User: A single tryptophan sits on a helix in this site on the DUF2487 domain-containing protein from Staphylococcaceae. How does this antibody Fv meet it and its neighbours?

Target: MLYTKNDLNVIKDEIEFIDTAIIPVVDIDMDNLSMNRAEHIEFIQLIIMMLEKQLKGRLLITPLFTVVGEDASQVEVFNNQLKEYGFKNTIVLSFRELSLEGIPVIKINHVPISDMDKDILESMVKDEMTIVLKEIIRIWNS

Starting Fv: VH: QVQLVQSGAEVKKPGASVKVSCKASGYTDDDDFFHWVRQAPGQGLEWMGYIKLDKGKTKYNEKFKGKATMTSDTSASTAYMELSSLRSDDTAVYYCARHENESTLQFKYWGQGTTVTVSS VL: DIVMTQSPSTLSASVGDRVTITCKASQSITILLAWYQQKPGKAPKLLISDADTLQSGVPSRFSGSGSGTEFTLTISSLQPDDFATYFCQQSLEKSVTFGQGTKLEIK

Structure prediction before any mutation:
């Protein structure tokens, strides 16, 4: 499920089935880190596309939560809205170490590989998606 | 540990109805879903639906819409399932089952089953 | 609905044998598969969750493996207590579905 009008209509009626929301958090910058930030955004979009497909009956994946600067505190506000809406689990995906009170954060690891063969890139995305998926299942069991 | 105790065996004639109960004991606030699972003689397990105890929200397998009606009594930690217009092919063991928590969907806890026999 | 298909439907084996039961899902369920044991006149008992996670109190001769659409339950050295019917169940969607069962009989 994605943050679309049609999918939100389904979630409204099926919240007991679609019990997990994923908040992908990315940093954006227009300085010397801009290329690194762009690579993170490209990579996480591939992961969340695969993840949504694999767990379609259980997940809402929110739009990318973009952070300018270092302050990610507004993620906590959005997380609280999701909890109040009825999501049993809310989980943050992030490339950086985030300490968010009471919110599970799954760290995504990305090895920069420019001009990579398409098949190798897909394999790396799948490997990282599989790690994220296993962490989600571990959170479900906790 | 959660324990699920079901009502006793029932023998009914075609066209009658039957109401099966499932009472939970033990402590769990993380999951209030009561699932019902049917097993016809010599057959496999078939999911019928669930009821969420606190608000009485239900979901039915399409096959059992109109046949089964699920209700609950939150103060008694009890789920009920009524089968209407009984036919001989409704003869089965009916189980209640629950997950360990709301996010895990395997059934850790099972009632002992209620045998419903429909014969003329 | 996610259709779960088990094979074989019936398996004859002797005490001490290694046995394998397979379960196929009609679509990927990742690792979200449970295995149950059921003896005559008894409720099913959860053996394995998440394809390979052994439940507390289940003997270590039971093991599970698989991901995606194909899964296996293995009993490494069959004991007299293991003659029962075994079911798989997808645990991805709350509208759960079961395999048709595999009856494990004494040879």

Expert: All structures and outcomes here are computed predictions, with nothing measured in an assay. Numbering is sequential along each chain, and HC and LC mark the antibody's heavy and light chains.

That tryptophan, target Trp140, lies against HC Ser103 in CDR-H3 and LC Leu32 in CDR-L1. Target Arg58 hydrogen-bonds to the backbones of HC Ser103 and LC Leu92, while antibody lysines pair with the target's acidic loop residues Glu14, Glu16 and Asp19.

User: What does LC L92I/K94L/S95P do in CDR-L3?

Expert: It comes out behind the starting design in the prediction. LC Ile92 still touches target Leu55 but loses the backbone bond to Arg58. LC Leu94 keeps target Phe17 while giving up the lysine's salt bridge to Asp19 and hydrogen bond to the Glu16 backbone. LC Pro95 makes no lasting contact. The lost polar pairings may explain the setback.

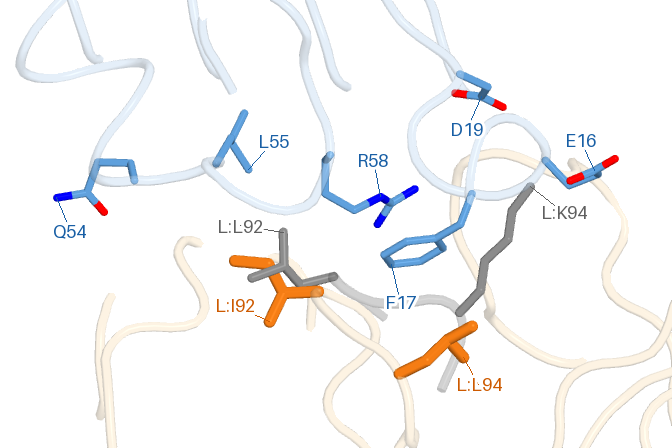
LC L92I/K94L near target Glu16, Asp19, Leu55 and Arg58, with old side chains gray, new ones orange and target residues blue. Only one of the repeated predictions is pictured each time, with dashes for its possible hydrogen bonds; the discussion ignores those that don't recur across predictions.

User: And HC K57R/K59F with LC L32D?

Expert: The predicted effect is strongly negative, and the variant cannot be placed reliably. The original CDR-H2 lysines pair with target Glu16 and Glu14, and LC Leu32 covers target Ile137 and Trp140. Removing a positive charge near the acidic loop and bringing aspartate to a hydrophobic patch could both hurt.

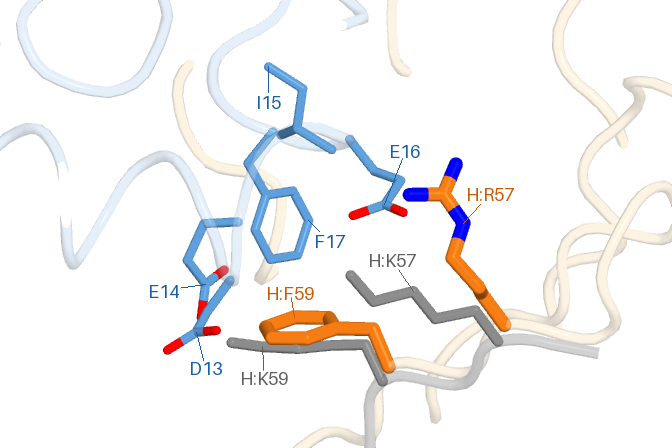
HC K57R/K59F laid onto the starting pose, beside target Asp13, Glu14, Glu16 and Phe17.

User: How about HC F33Y with LC L92T?

Expert: This variant falls far behind in the prediction. In the starting design, HC Phe33 in CDR-H1 rests on target Glu16, and LC Leu92 on target Leu55. No dependable arrangement emerges for the variant, so its contacts cannot explain the drop.

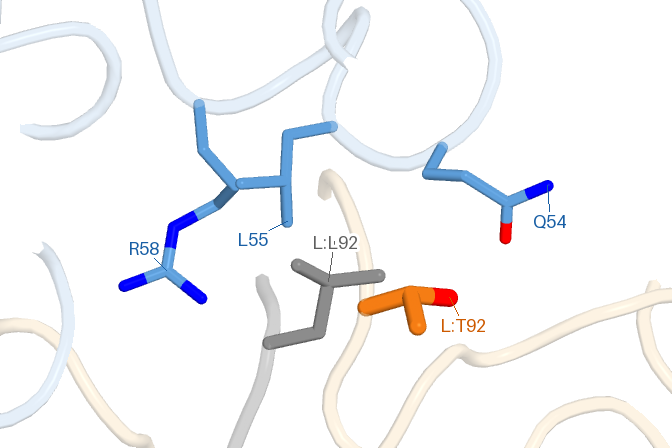
LC L92T with target Gln54, Leu55 and Arg58.

User: What happens with HC E102S/S103P and LC K94P?

Expert: The predicted effect is large and negative, with the docking left uncertain. HC Glu102 only grazes the target, but HC Ser103 bonds to target Arg58 and Asn89, and LC Lys94 pairs with target Asp19. Proline offers no hydroxyl, charge or backbone NH, and it may distort both loops.

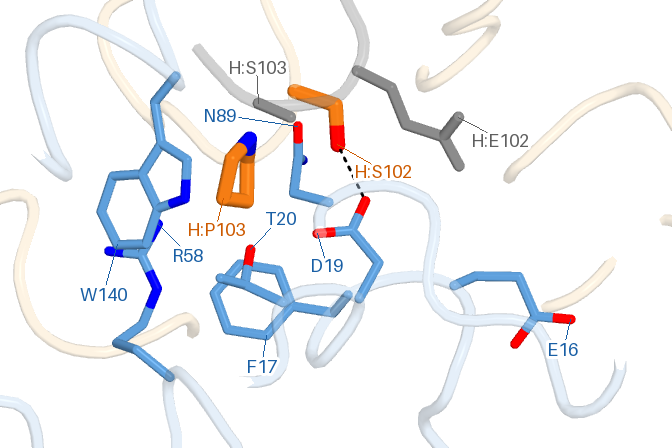
HC E102S/S103P with target Asp19, Arg58, Asn89 and Trp140.

User: And HC D30L/K59I/S103N?

Expert: It comes out behind in the prediction. HC position 30 has no stable contact before or after. HC Ile59 loses the lysine's contacts with target Glu14 and Phe17. HC Asn103 keeps target Arg58 and Trp140 but bonds to Asp19 in place of Asn89. Either change could contribute, and the starting design remains the current lead.

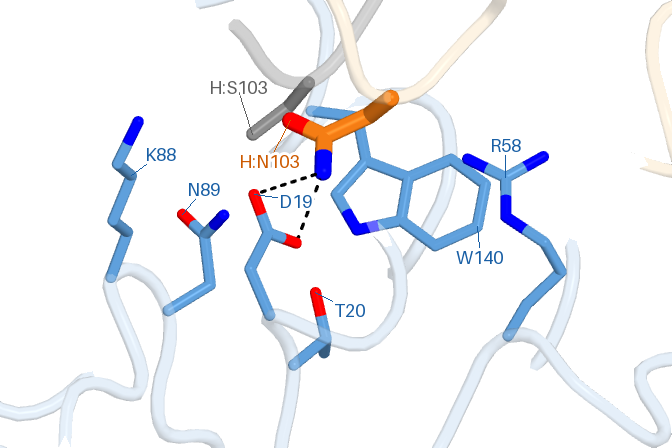
HC S103N among target Asp19, Arg58, Asn89 and Trp140.

User: What about HC E102P/T104V in CDR-H3?

Expert: The predicted effect is positive, making this the current lead. Where HC Glu102 only brushes target Asp19 and Lys88, proline settles against Lys88. HC Val104 keeps the threonine's contact with target Asn141 and adds Trp140, plausibly because a methyl suits the indole ring better than a hydroxyl does. HC Ser103 gains a bond to target Asp19, although LC Lys94 loses its salt bridge there. Both substitutions carry forward, and their effects cannot be separated.

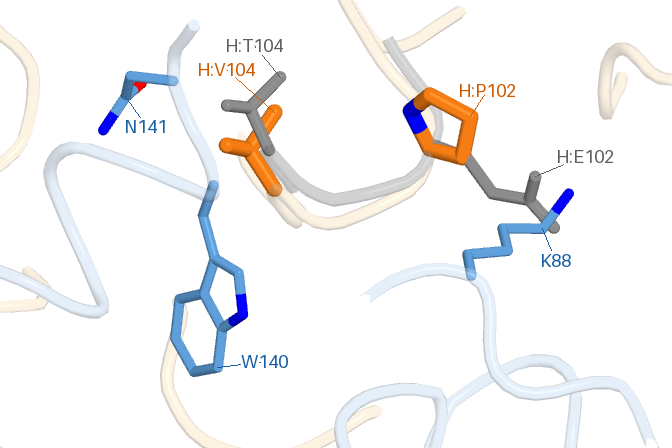
HC E102P/T104V beside target Lys88, Trp140 and Asn141.

User: On that lead, how does HC F33Y/L105Y with LC I31F fare?

Expert: It comes out about level in the prediction and is not kept. LC Phe31 extends the isoleucine's contact with target Ile137 to Thr130, Leu133 and Lys134, and HC Tyr33 hydrogen-bonds to target Glu16. However, HC Tyr105 keeps target Arg58 without the leucine's contact with Phe17, and LC Ser91 loses a backbone bond to that arginine. Gains and losses may cancel.

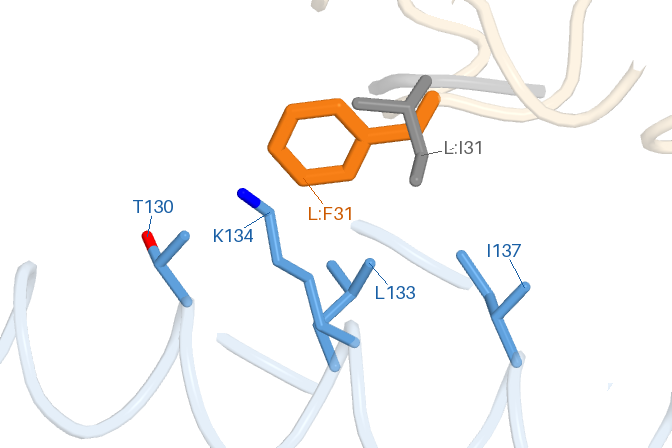
LC I31F with target Thr130, Leu133, Lys134 and Ile137.

User: And HC S103T/L105D with LC L32Y?

Expert: The prediction puts it far behind the current lead, without a trustworthy placement. In the lead, HC Leu105 lies against target Phe17 and Arg58, and LC Leu32 against target Ile137 and Trp140. Aspartate would remove hydrophobic surface, while threonine and tyrosine might crowd the tryptophan.

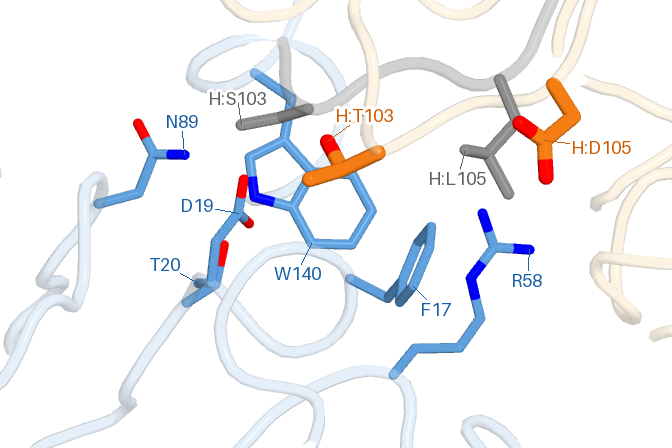
HC S103T/L105D near target Phe17, Asp19, Arg58 and Trp140.

User: What does HC T58A with LC L92T do?

Expert: Its predicted effect is strongly negative. HC position 58 goes from no stable contact to grazing target Phe17. LC Thr92 touches target Gln54, giving up Leu55 and the backbone bond to Arg58. Elsewhere, LC Leu32 leaves target Trp140 and LC Asp50 loses its bond to target Asn141, suggesting that the light chain shifts.

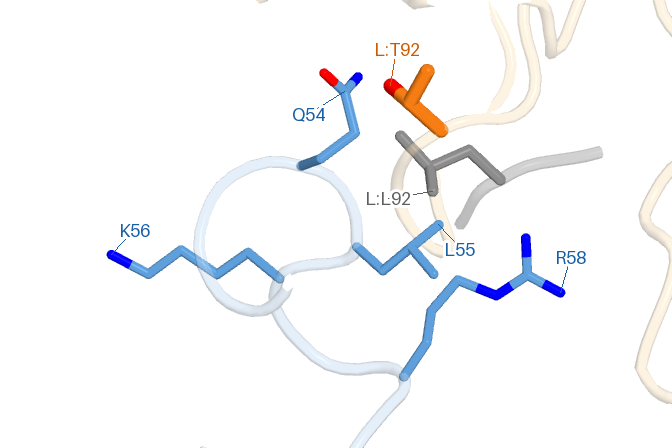
LC L92T beside target Gln54, Leu55, Lys56 and Arg58.

User: How about HC K59Y/S103R/L105I?

Expert: This one lands far behind in the prediction. HC Arg103 forms a salt bridge with target Asp19 but lacks the serine's hydrogen bond to Asn89. HC Ile105 loses target Arg58, and HC Tyr59 lacks even the lysine's now faint contacts. HC Phe33, Tyr50 and Pro102 also lose packing, so the bulky arginine may be displacing its surroundings.

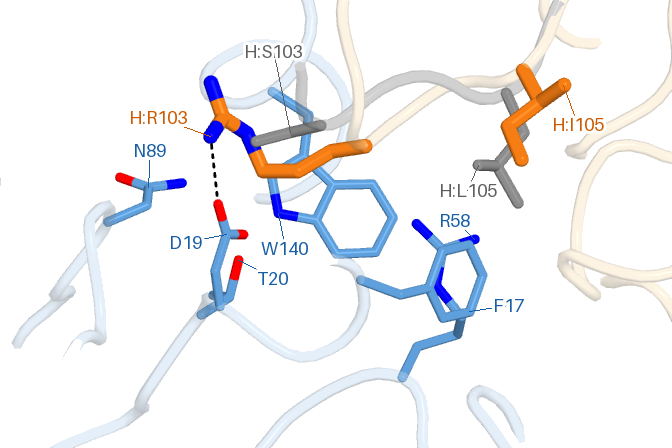
HC S103R/L105I with target Phe17, Asp19, Arg58 and Asn89.

User: What if HC F33Y with LC L92T is made on the current lead?

Expert: The predicted effect is again strongly negative, with no reliable pose. The original residues contact target Glu16 and Leu55, respectively. Since HC F33Y also appears in a level variant, whereas every variant with LC L92T falls far behind, the threonine is the likelier cause.

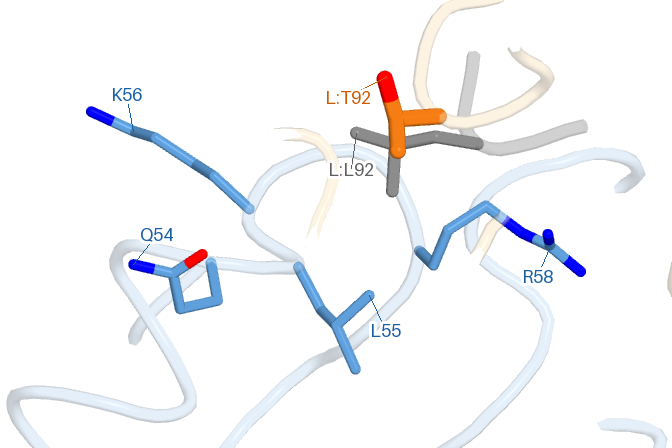
LC L92T shown with target Gln54, Leu55, Lys56 and Arg58.

User: And HC Y50I with LC T30Y?

Expert: The prediction is essentially unchanged, so the current lead stays. LC Tyr30 adds target Thr130 and Ile137 to the threonine's Gln54 and Leu133. In CDR-H2, HC Ile50 keeps target Phe17 but loses Glu16, and HC Lys57 loses its salt bridge to that glutamate. Wider coverage of the helix may be offset at the acidic loop.

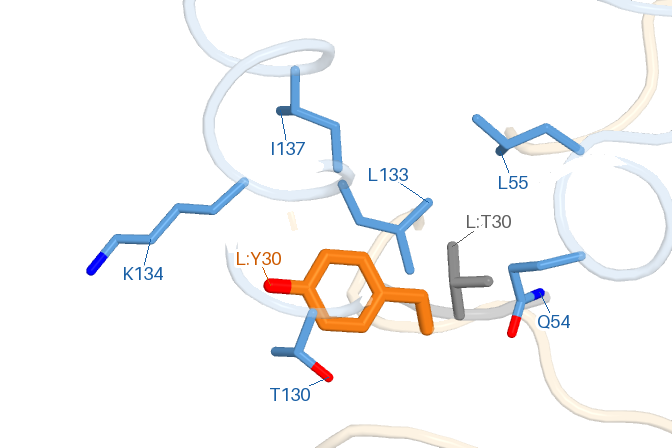
LC T30Y near target Gln54, Thr130, Leu133 and Ile137.

User: What about HC Q106Y with LC I31F/E93T?

Expert: It comes out ahead in the prediction and becomes the current lead. HC Gln106 in CDR-H3 hardly reaches target Asn141, whereas tyrosine lies against it and hydrogen-bonds to it. LC Phe31 again spreads from target Ile137 to Thr130, Leu133 and Lys134. LC position 93 makes no lasting contact either way. The aromatic rings plausibly help by covering more helix, though no substitution is isolated.

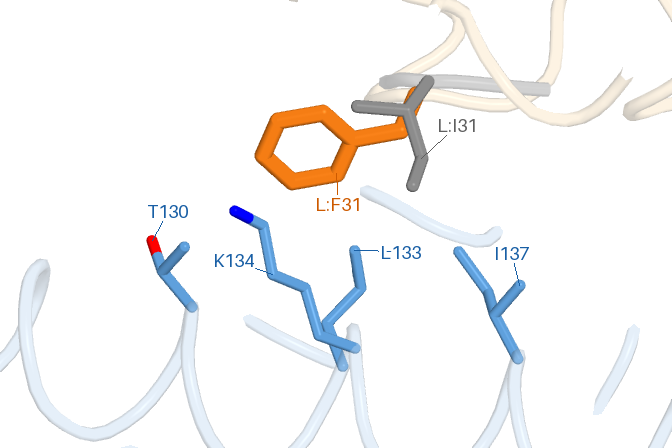
LC I31F beside target Thr130, Leu133, Lys134 and Ile137.

User: And HC S103H with LC F31W?

Expert: The predicted effect is negative by a wide margin. LC Trp31 touches the same residues as phenylalanine. HC His103 keeps bonds to target Asp19 and Arg58 and reaches Lys88, but loses the bond to Asn89. HC Pro102 comes off target Lys88, and both HC Val104 and LC Leu32 come off target Trp140, as though the larger rings prop the interface open.

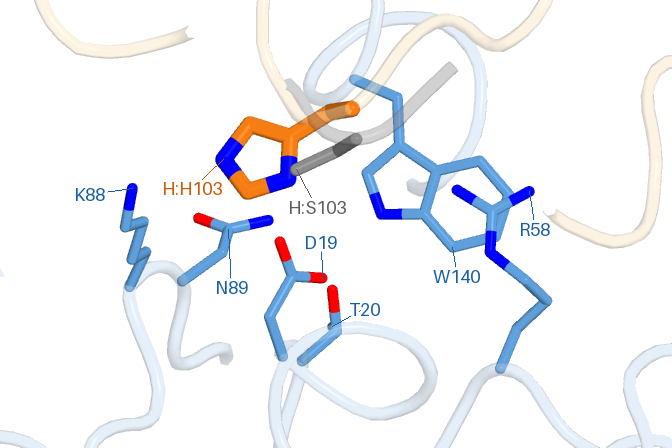
HC S103H among target Asp19, Arg58, Lys88, Asn89 and Trp140.

User: Which design is best overall?

Expert: The one carrying HC E102P/T104V/Q106Y and LC I31F/E93T comes out far ahead of the start in the prediction, with a confidently modelled interface.

Its sequence: VH: QVQLVQSGAEVKKPGASVKVSCKASGYTDDDDFFHWVRQAPGQGLEWMGYIKLDKGKTKYNEKFKGKATMTSDTSASTAYMELSSLRSDDTAVYYCARHENPSVLYFKYWGQGTTVTVSS VL: DIVMTQSPSTLSASVGDRVTITCKASQSITFLLAWYQQKPGKAPKLLISDADTLQSGVPSRFSGSGSGTEFTLTISSLQPDDFATYFCQQSLTKSVTFGQGTKLEIK

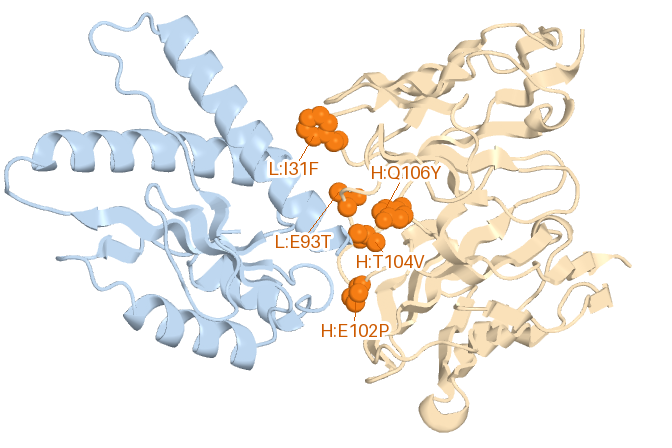
The whole final complex, with the target pale blue, the antibody pale orange and side chains that differ from the start as orange spheres.

User: What does this target want from a binder?

Expert: The predictions favor hydrophobic and aromatic cover along the target helix from Thr130 to Asn141, supplied by LC Phe31, LC Leu32, HC Val104 and HC Tyr106, with HC Pro102 nearby on target Lys88. Around target Arg58, they favor backbone hydrogen bonds, leucines at LC 92 and HC 105, and a small serine at HC 103 that bonds to target Asp19 and Asn89. Lysines at HC 57, HC 59 and LC 94 complement the acidic loop.

They disfavor variants with proline or larger residues at HC 103, beta-branched residues at LC 92, aspartate or tyrosine at LC 32, or replacements for those lysines. Each of these substitutions comes with others, so the individual preferences remain inferences.